Swapping residues in a nanobody against an ArsR family regulator

The target is an archaeal ArsR family transcriptional regulator, or possibly one domain of it: MEMLVEVKGLRDETSLAILRETYEYPHSEEYLSRKLDIPLSSCRKKIKTLLSLGLLGEEMRVYNVKGECISFYRSKVRPQ

The starting nanobody, numbered sequentially like the target: EVQLVESGGGLVQAGGSLRLSCVASGIDLSNDIAAWYRQPPGNERDWVATIFLGLTAYADSVKGRFTVSRDNAKNTLYLQMNSLEPEDTATYYCWDVNNDIWGQGTLVTVSS

Predicted complex (target, then binder):
């Protein structure tokens, strides 16, 4: 089945991009979604997974003018 | 046809060491995020260690005592466990995060 083989590279690239983008400065999920041109829902899933695996951490929370809590994430590891 | 098989568990005295193995078949672990989890008796499954390419991360409770590694030629994930303590008693599972595949688990019992 040709379709089963094709997913391999996509999985790794998103995770690596998030780690690279957040290594020097923390960023929100909305920033990462826009910067990396990926859907917000996919970005959220990936962030949740990376948090649970110790590769990403929540560095700070900021409240916007509506009182909503926005979390900023930073890579705990130095990606190449 | 795709599976992960853990091995290397057993009974060991406190202060001892064990090396767990997780052999993958039907998939290539080399580029995947892979992890070890453990489930102590009567408790939830807890994260232990992660490996992604050359990057590693550890739970605070095992840092300095456990080492995760991978042998790409053997398609095998390892967990070296040193200075074992009774609190390390659990069933240990490997997880290929990208394929969402878990092994069946291997039991580690650490006696006082």
């Amino acid at each position: 089945m040709e379709m089963l083989v094709e997913v391999k590279g996509l999985r790794d690239e998103t995770s690596l991009a998030i780690l690279r983008e957040t290594y020097e400065y923390p960023h929100s999920e909305e920033y990462l979604s826009r910067k990396l041109d990926i859907p917000l829902s996919s970005c959220r899933k990936k962030i949740k997974t990376l948090l649970s695996l110790g590769l990403l951490g929540e560095e700070m929370r900021v409240y916007n003018v509506k009182g909503e809590c926005i979390s900023f994430y930073r890579s705990k590891v130095r990606p190449q | 046809e795709v599976q992960l098989v853990e091995s290397g568990g057993g009974l060991v005295q406190a202060g001892g060491s064990l090396r767990l193995s997780c052999v993958a078949s039907g998939i290539d672990l080399s580029n995947d995020i892979a992890a070890w989890y453990r489930q102590p008796p009567g408790n939830e499954r807890d994260w232990v260690a992660t490996i992604f390419l050359g990057l590693t991360a550890y739970a605070d409770s095992v840092k300095g005592r456990f080492t995760v590694s991978r042998d790409n030629a053997k398609n095998t994930l390892y967990l070296q466990m040193n200075s074992l303590e009774p609190e390390d008693t659990a069933t240990y599972y490997c997880w290929d995060v990208n394929n969402d595949i878990w092994g069946q688990g291997t039991l580690v019992t650490v006696s006082s």

All structures here are computed, so read every effect on binding as a prediction, not a measurement.

The starting design is the first template, the best design so far. Its F52, in CDR2, lies against target D12, S15, L16, L19 and L55, and its N98, in CDR3, hydrogen-bonds to target D12. Are the swaps F52Q and N98D predicted to reduce binding?

Result: Yes, sharply, and no reliable complex emerges. Glutamine brings a polar group to a leucine-rich patch, and aspartate puts a negative charge near another. Either could be responsible.

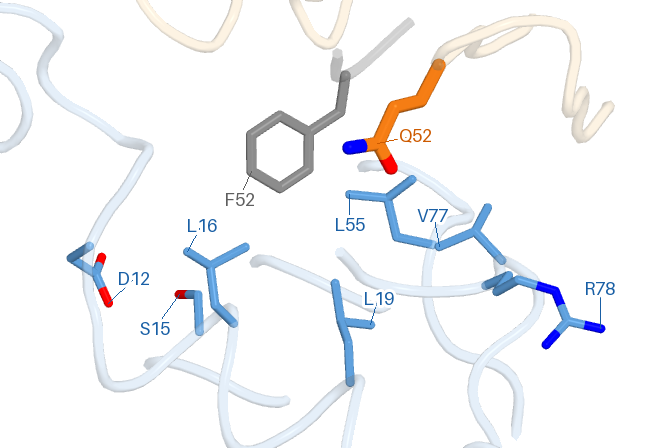
F52Q near target D12, S15, L16, L19 and L55, with the old side chain gray, the new one orange and target residues blue. The close-ups each come from a single predicted structure, whose polar contacts are dashed; some don't hold up in repeat predictions, and the text doesn't count them.

Would a mutant with F52L and N98S, at those same two contact points, be a stronger or a weaker candidate?

Result: Much weaker, it seems, again without a dependable binding position. Leucine is hydrophobic but smaller than the ring, and serine may be too short to reach target D12.

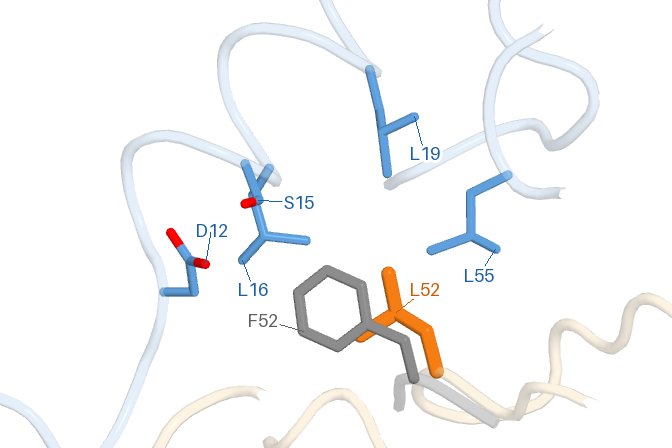
F52L with target D12, S15, L16, L19 and L55.

In CDR1, binder N31 grazes target D12, and A34 makes no lasting contact. Would N31G with A34L bind better or worse than the template?

Result: Better, by prediction, and this mutant becomes the template. G31 only brushes target G9 and R11, and L34 has no steady partner. Contacts do not explain the gain, which may come from the nanobody's own shape.

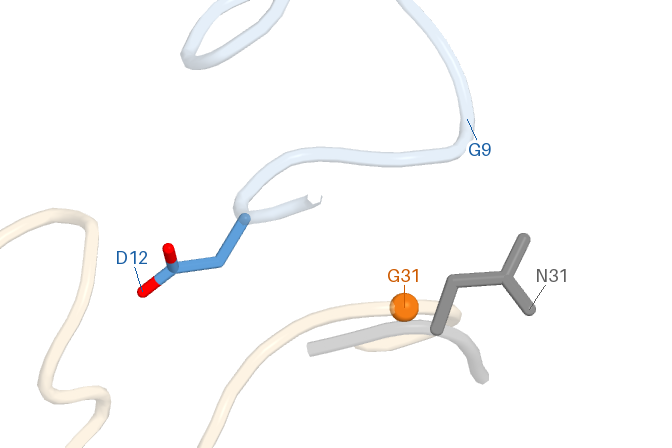
N31G with target G9 and D12.

In CDR2, binder T50 hydrogen-bonds to the backbone of target L53 and rests against target L53 and L55. The binder's own L53 lightly touches target L16. Is the mutant with T50P and L53F expected to bind less well?

Result: Yes, far less well, with no convincing complex. Proline cannot donate threonine's hydrogen bond and may distort the strand, while the added ring could crowd the surface.

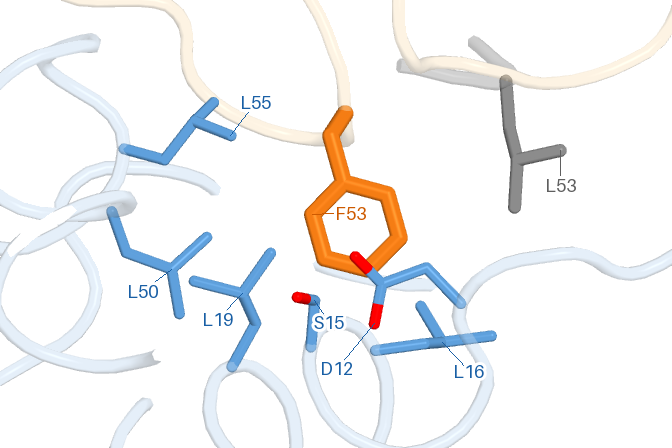
L53F, laid onto the template's pose, near target D12, S15, L16 and L19.

Binder L55, in CDR2, sits against target V77 and P79. Does L55V reduce predicted binding?

Result: Yes, greatly. V55 keeps target V77 but loses P79. Binder F52 also lets go of target S15, although binder I33 picks up target L55. Valine, short and branched near the backbone, probably cannot span this patch.

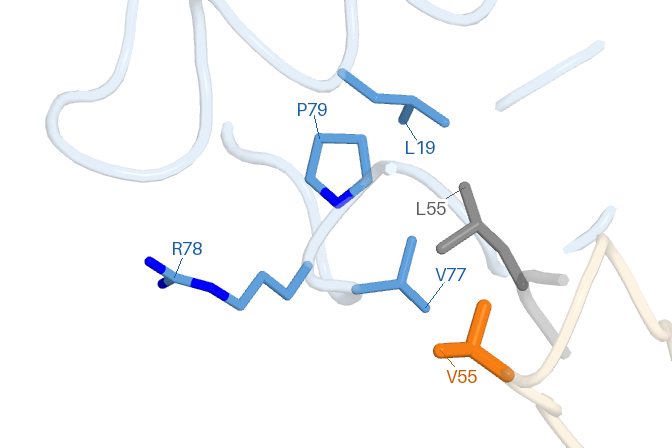
L55V with target L19, V77, R78 and P79.

Binder I33, in CDR1, skims target D12, S15, L50 and L53, while N99, in CDR3, hydrogen-bonds to target R11. Would I33M with N99D make a stronger or a weaker candidate?

Result: Stronger, the prediction suggests, and both swaps enter the template. M33 settles against target L50, L53 and L55, D99 forms a salt bridge with target R11, and binder framework residue Y37 now meets target L53. Closer hydrophobic packing and charge pairing could each contribute.

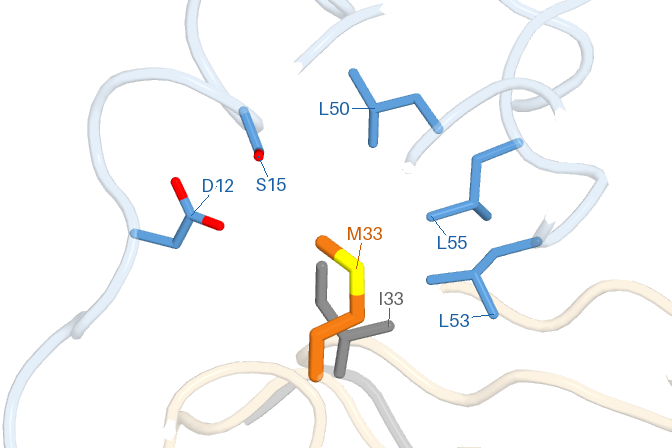
I33M with target D12, S15, L50, L53 and L55.

Binder T50 holds the backbone of target L53, and A57, also in CDR2, rests on target G54. Would T50W with A57T bind better or worse than the template?

Result: Far worse in the model, which cannot place the nanobody with confidence. Both swaps add bulk close to the target's backbone, where there is probably little room.

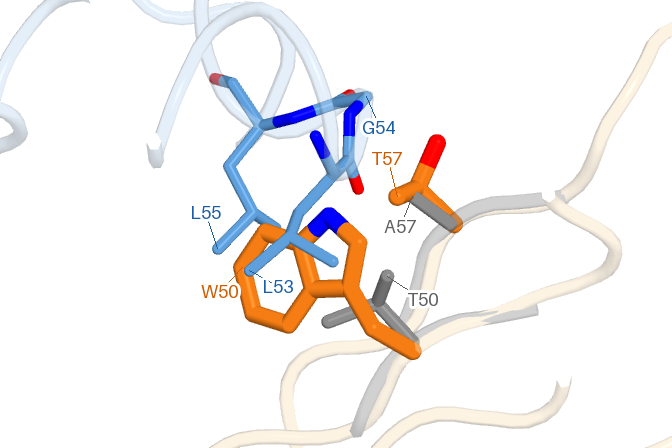
T50W and A57T, laid onto the template's pose, with target L53, G54 and L55.

Binder L55 contacts target V77 and P79, and its neighbor T56 just reaches V77. Is the mutant with L55M and T56W predicted to bind less well?

Result: No, about as well, so the template stays. M55 adds target L19 and R78, and the backbone of binder G54 hydrogen-bonds to target Q80. However, W56 still only grazes V77, and binder W95 loses target L53. Gains and losses may cancel.

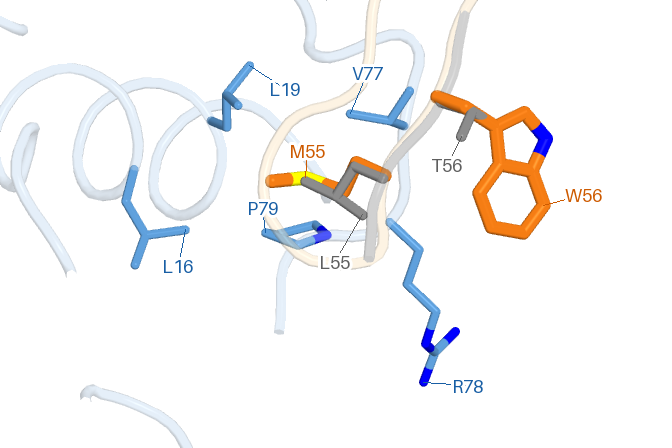
L55M and T56W with target L16, L19, V77, R78 and P79.

Binder L29, in CDR1, has no regular contact with the target. Does L29I reduce modeled binding?

Result: No, binding holds, and the template is unchanged. I29 also stays clear of the target, so trading one similar side chain for another probably matters little here.

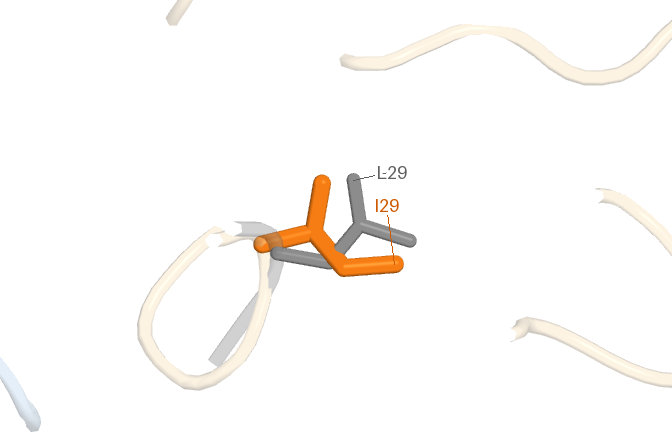
L29I, with no target residue close enough to draw.

Binder D32, in CDR1, forms a salt bridge with target R11, and binder L55 leans on target V77 and P79. Would D32L with L55E be a stronger or a weaker candidate?

Result: Much weaker, it appears, with no trustworthy complex. One swap removes arginine's charged partner and the other sets a charge against hydrophobic residues. Both are plausible costs.

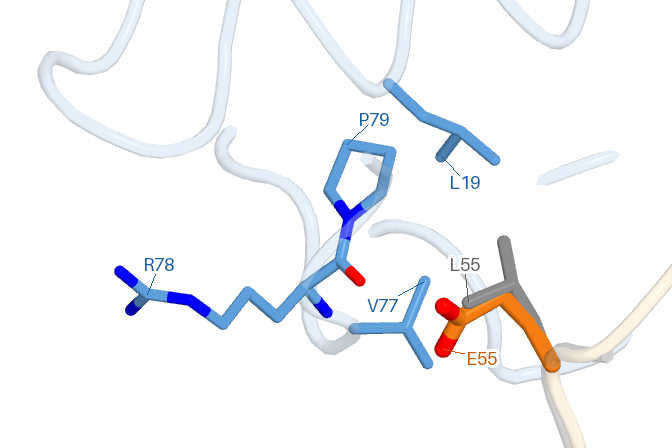
L55E, laid onto the template's pose, with target L19, V77, R78 and P79.

Binder D28, in CDR1, makes no steady contact, whereas F52 covers the patch around target L16 and L19. Would D28Q with F52Y bind better or worse than the template?

Result: Far worse, as computed. Y52 hydrogen-bonds to the backbone of target D12 and keeps target L55, but gives up the packing against D12, S15, L16 and L19. Binder Y37 loses target L53 too. Q28 finds no partner, so the likelier cause is tyrosine's hydroxyl shifting the ring off its patch.

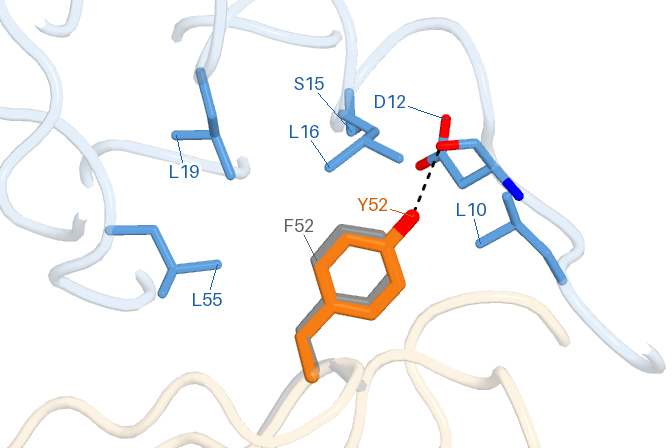
F52Y with target L10, D12, S15, L16, L19 and L55.

Binder T50 both hydrogen-bonds to target L53 and nestles against target L53 and L55. Is the T50H mutant expected to bind less well?

Result: Yes, far less well, and its placement is uncertain. This single swap shows that position 50 is sensitive by itself. Histidine can form hydrogen bonds, but like proline and tryptophan it probably cannot reproduce the fit of threonine's compact hydroxyl and methyl.

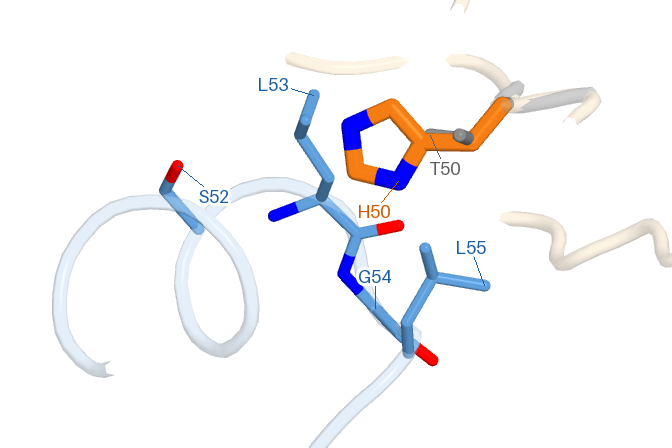
T50H, laid onto the template's pose, with target S52, L53, G54 and L55.

Binder M33 lies against target L50, L53 and L55, and binder L55 against target V77 and P79. Are M33I and L55I together predicted to reduce binding?

Result: Yes, they reduce it. I55 keeps both partners, but I33 makes only glancing contacts. Binder Y37, F52 and L53 lose target L53, L55 and L16, respectively. Isoleucine branches near the backbone and, at either site, may disturb how the neighbors sit.

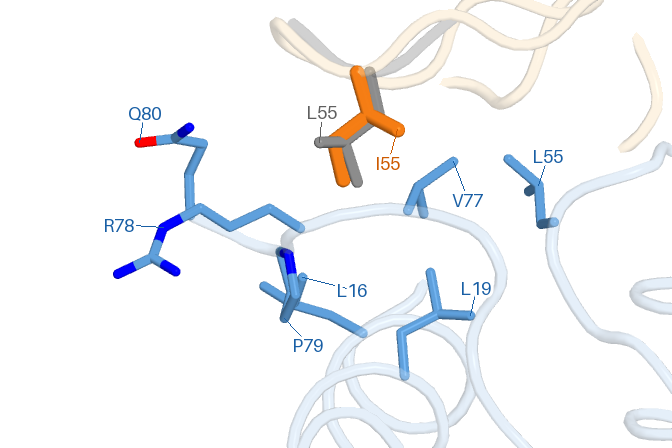
L55I with target L19, V77, R78 and P79.

Binder F52 spans target D12, S15, L16, L19 and L55, and V97, in CDR3, touches target L53. Would F52L with V97D be a stronger or a weaker candidate?

Result: Much weaker, the model suggests. L52 misses target S15 and L19, and binder M33 loses target L55. D97 gains a salt bridge with target K46 but sits near the like charge of target D12. The bridge apparently cannot offset thinner packing and repulsion.

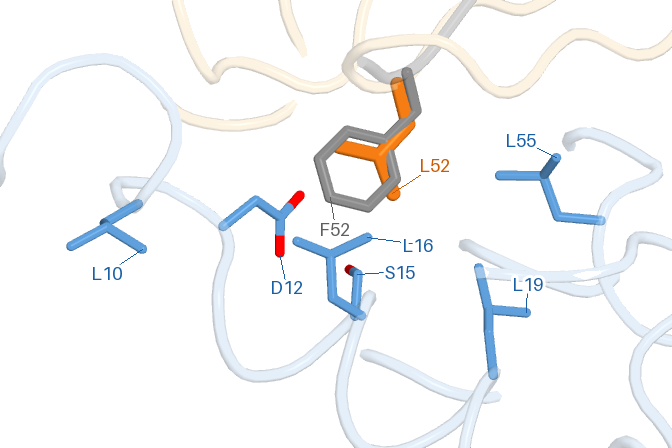
F52L with target L10, D12, S15, L16, L19 and L55.

Binder S30, in CDR1, brushes target G9, and binder L55 contacts target V77 and P79. Would S30T with L55F bind better or worse than the template?

Result: Worse, by prediction. T30 only skims target R11. F55 adds target L16 and L19, yet binder W95 loses target L53. The rigid ring may win local contact at the expense of fit elsewhere, though S30T could share the cost.

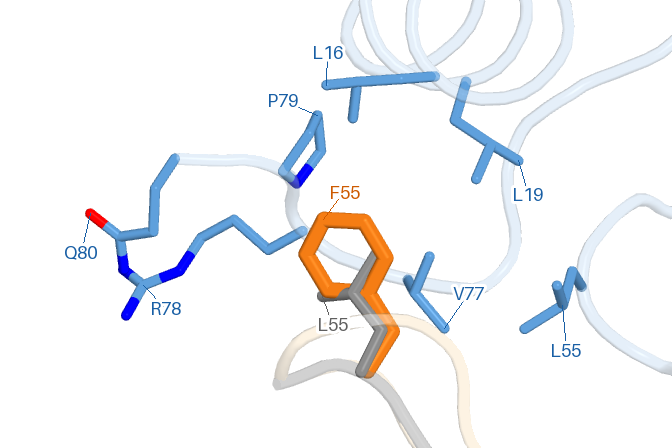
L55F with target L16, L19, V77, R78 and P79.

Binder F52 and L55 cover adjoining ground, from target L16 and L19 across to V77 and P79. Is the mutant with F52R and L55F expected to bind less well?

Result: Yes, far less well, and no credible complex forms. L55F still allowed a complex beside S30T, so suspicion falls on arginine, whose charge would be costly to bury among leucines.

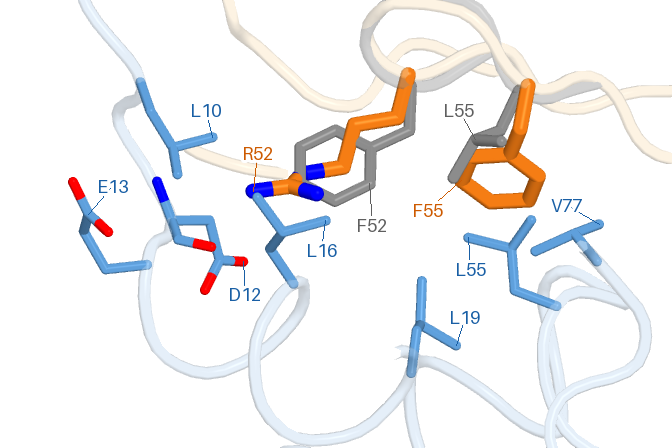
F52R and L55F, laid onto the template's pose, near target D12, L16, L19 and V77.

Binder L55 rests on target V77 and P79. Does L55M alone reduce predicted binding?

Result: No, it increases it, and this mutant becomes the template. M55 reaches target L19, V77, R78 and P79, and the backbone of binder G54 bonds to target Q80. Long, unbranched methionine probably follows this surface without unseating other contacts. Binder W95 keeps target L53 this time, suggesting that T56W masked the benefit earlier.

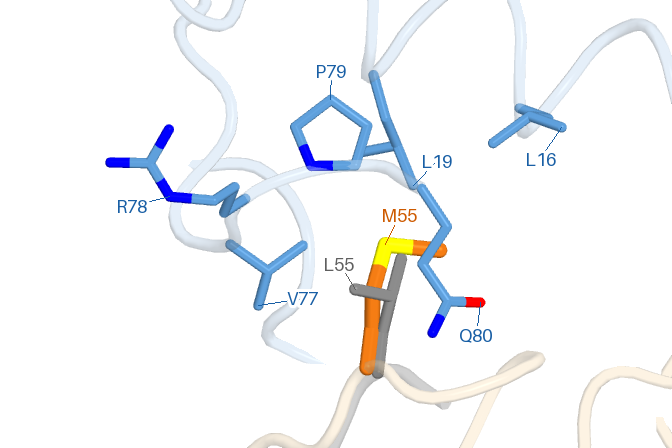
L55M with target L19, V77, R78, P79 and Q80.

Binder M33 contacts target L50, L53 and L55. Would M33I on this template be a stronger or a weaker candidate?

Result: Neither; it seems equivalent, and M33 stays. I33 touches the target only lightly, and binder Y37, F52 and L53 lose target L53, D12 and L10, respectively. The lost contacts would not suggest a tie. It points to L55I as the likelier cost in the earlier pairing, although the template has since changed.

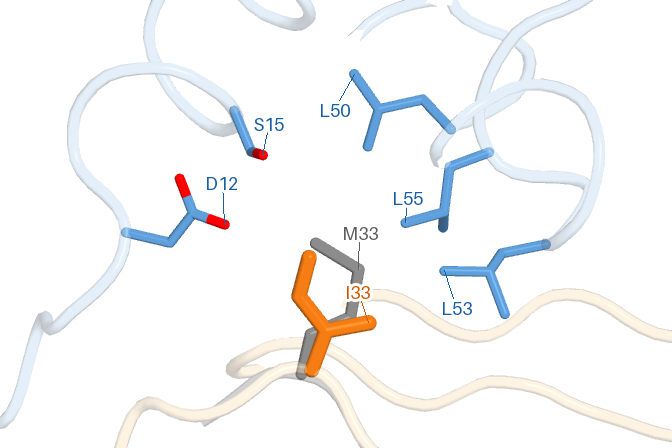
M33I with target D12, S15, L50, L53 and L55.

Binder G54, in CDR2, hydrogen-bonds through its backbone to target Q80, and D99 pairs with target R11. Would G54S with D99N bind better or worse than the template?

Result: Neither; the prediction is about the same, and the template stands. S54 also bonds to target Q80, while N99 has no lasting contact. The salt bridge may be dispensable, perhaps because binder D32 also pairs with R11, or serine may compensate.

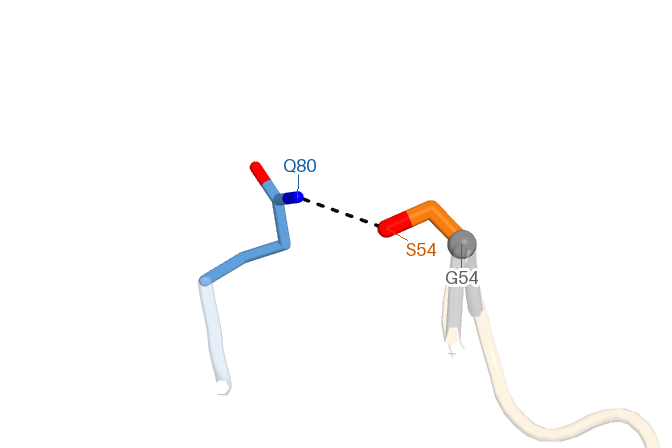
G54S with target Q80.

The best design overall carries N31G, I33M, A34L, L55M and N99D. It is predicted to bind far better than the start, with a confidently modeled interface.

Its sequence: EVQLVESGGGLVQAGGSLRLSCVASGIDLSGDMLAWYRQPPGNERDWVATIFLGMTAYADSVKGRFTVSRDNAKNTLYLQMNSLEPEDTATYYCWDVNDDIWGQGTLVTVSS

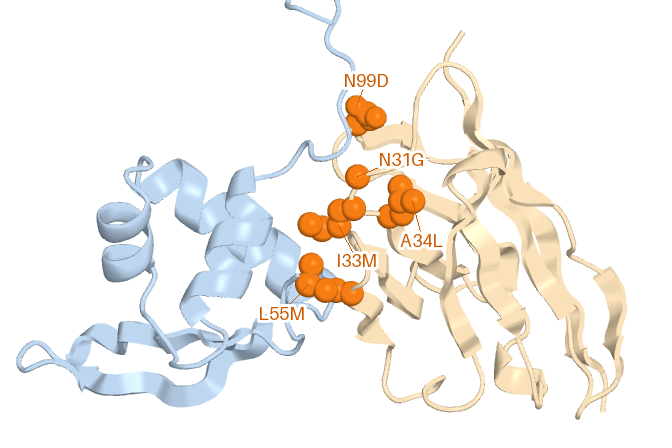
The final complex, with the target pale blue, the binder pale orange and side chains that differ from the start as orange spheres.

The predictions favor a closely fitted, mostly hydrophobic interface centered on CDR2. At binder position 52 they favor phenylalanine, against target L10, L16, L19 and L55; every replacement fared much worse, though always beside another swap. At 50 they favor threonine, small and able to bond to the backbone of target L53. At 55 they favor flexible methionine, stretching from target L19 to P79, the only swap that improved predicted binding alone.

Around target L53, the modeled interface uses hydrophobic and aromatic side chains at binder positions 33, 37, 47, 95 and 97, with methionine or isoleucine acceptable at 33. At the polar edge, binder D32 and D99 meet target R11 and binder N98 bonds to target D12, though D99 may be optional. G31 and L34 helped as a pair, for reasons the contacts leave open.

The predictions argue against bulk or proline at binder position 50, polar or smaller side chains at 52, and short, branched or rigid ones at 55. Mutants with a new charge on the hydrophobic patches or a new acid near target D12 also fared poorly, and extra contacts did not help when others were lost across the interface.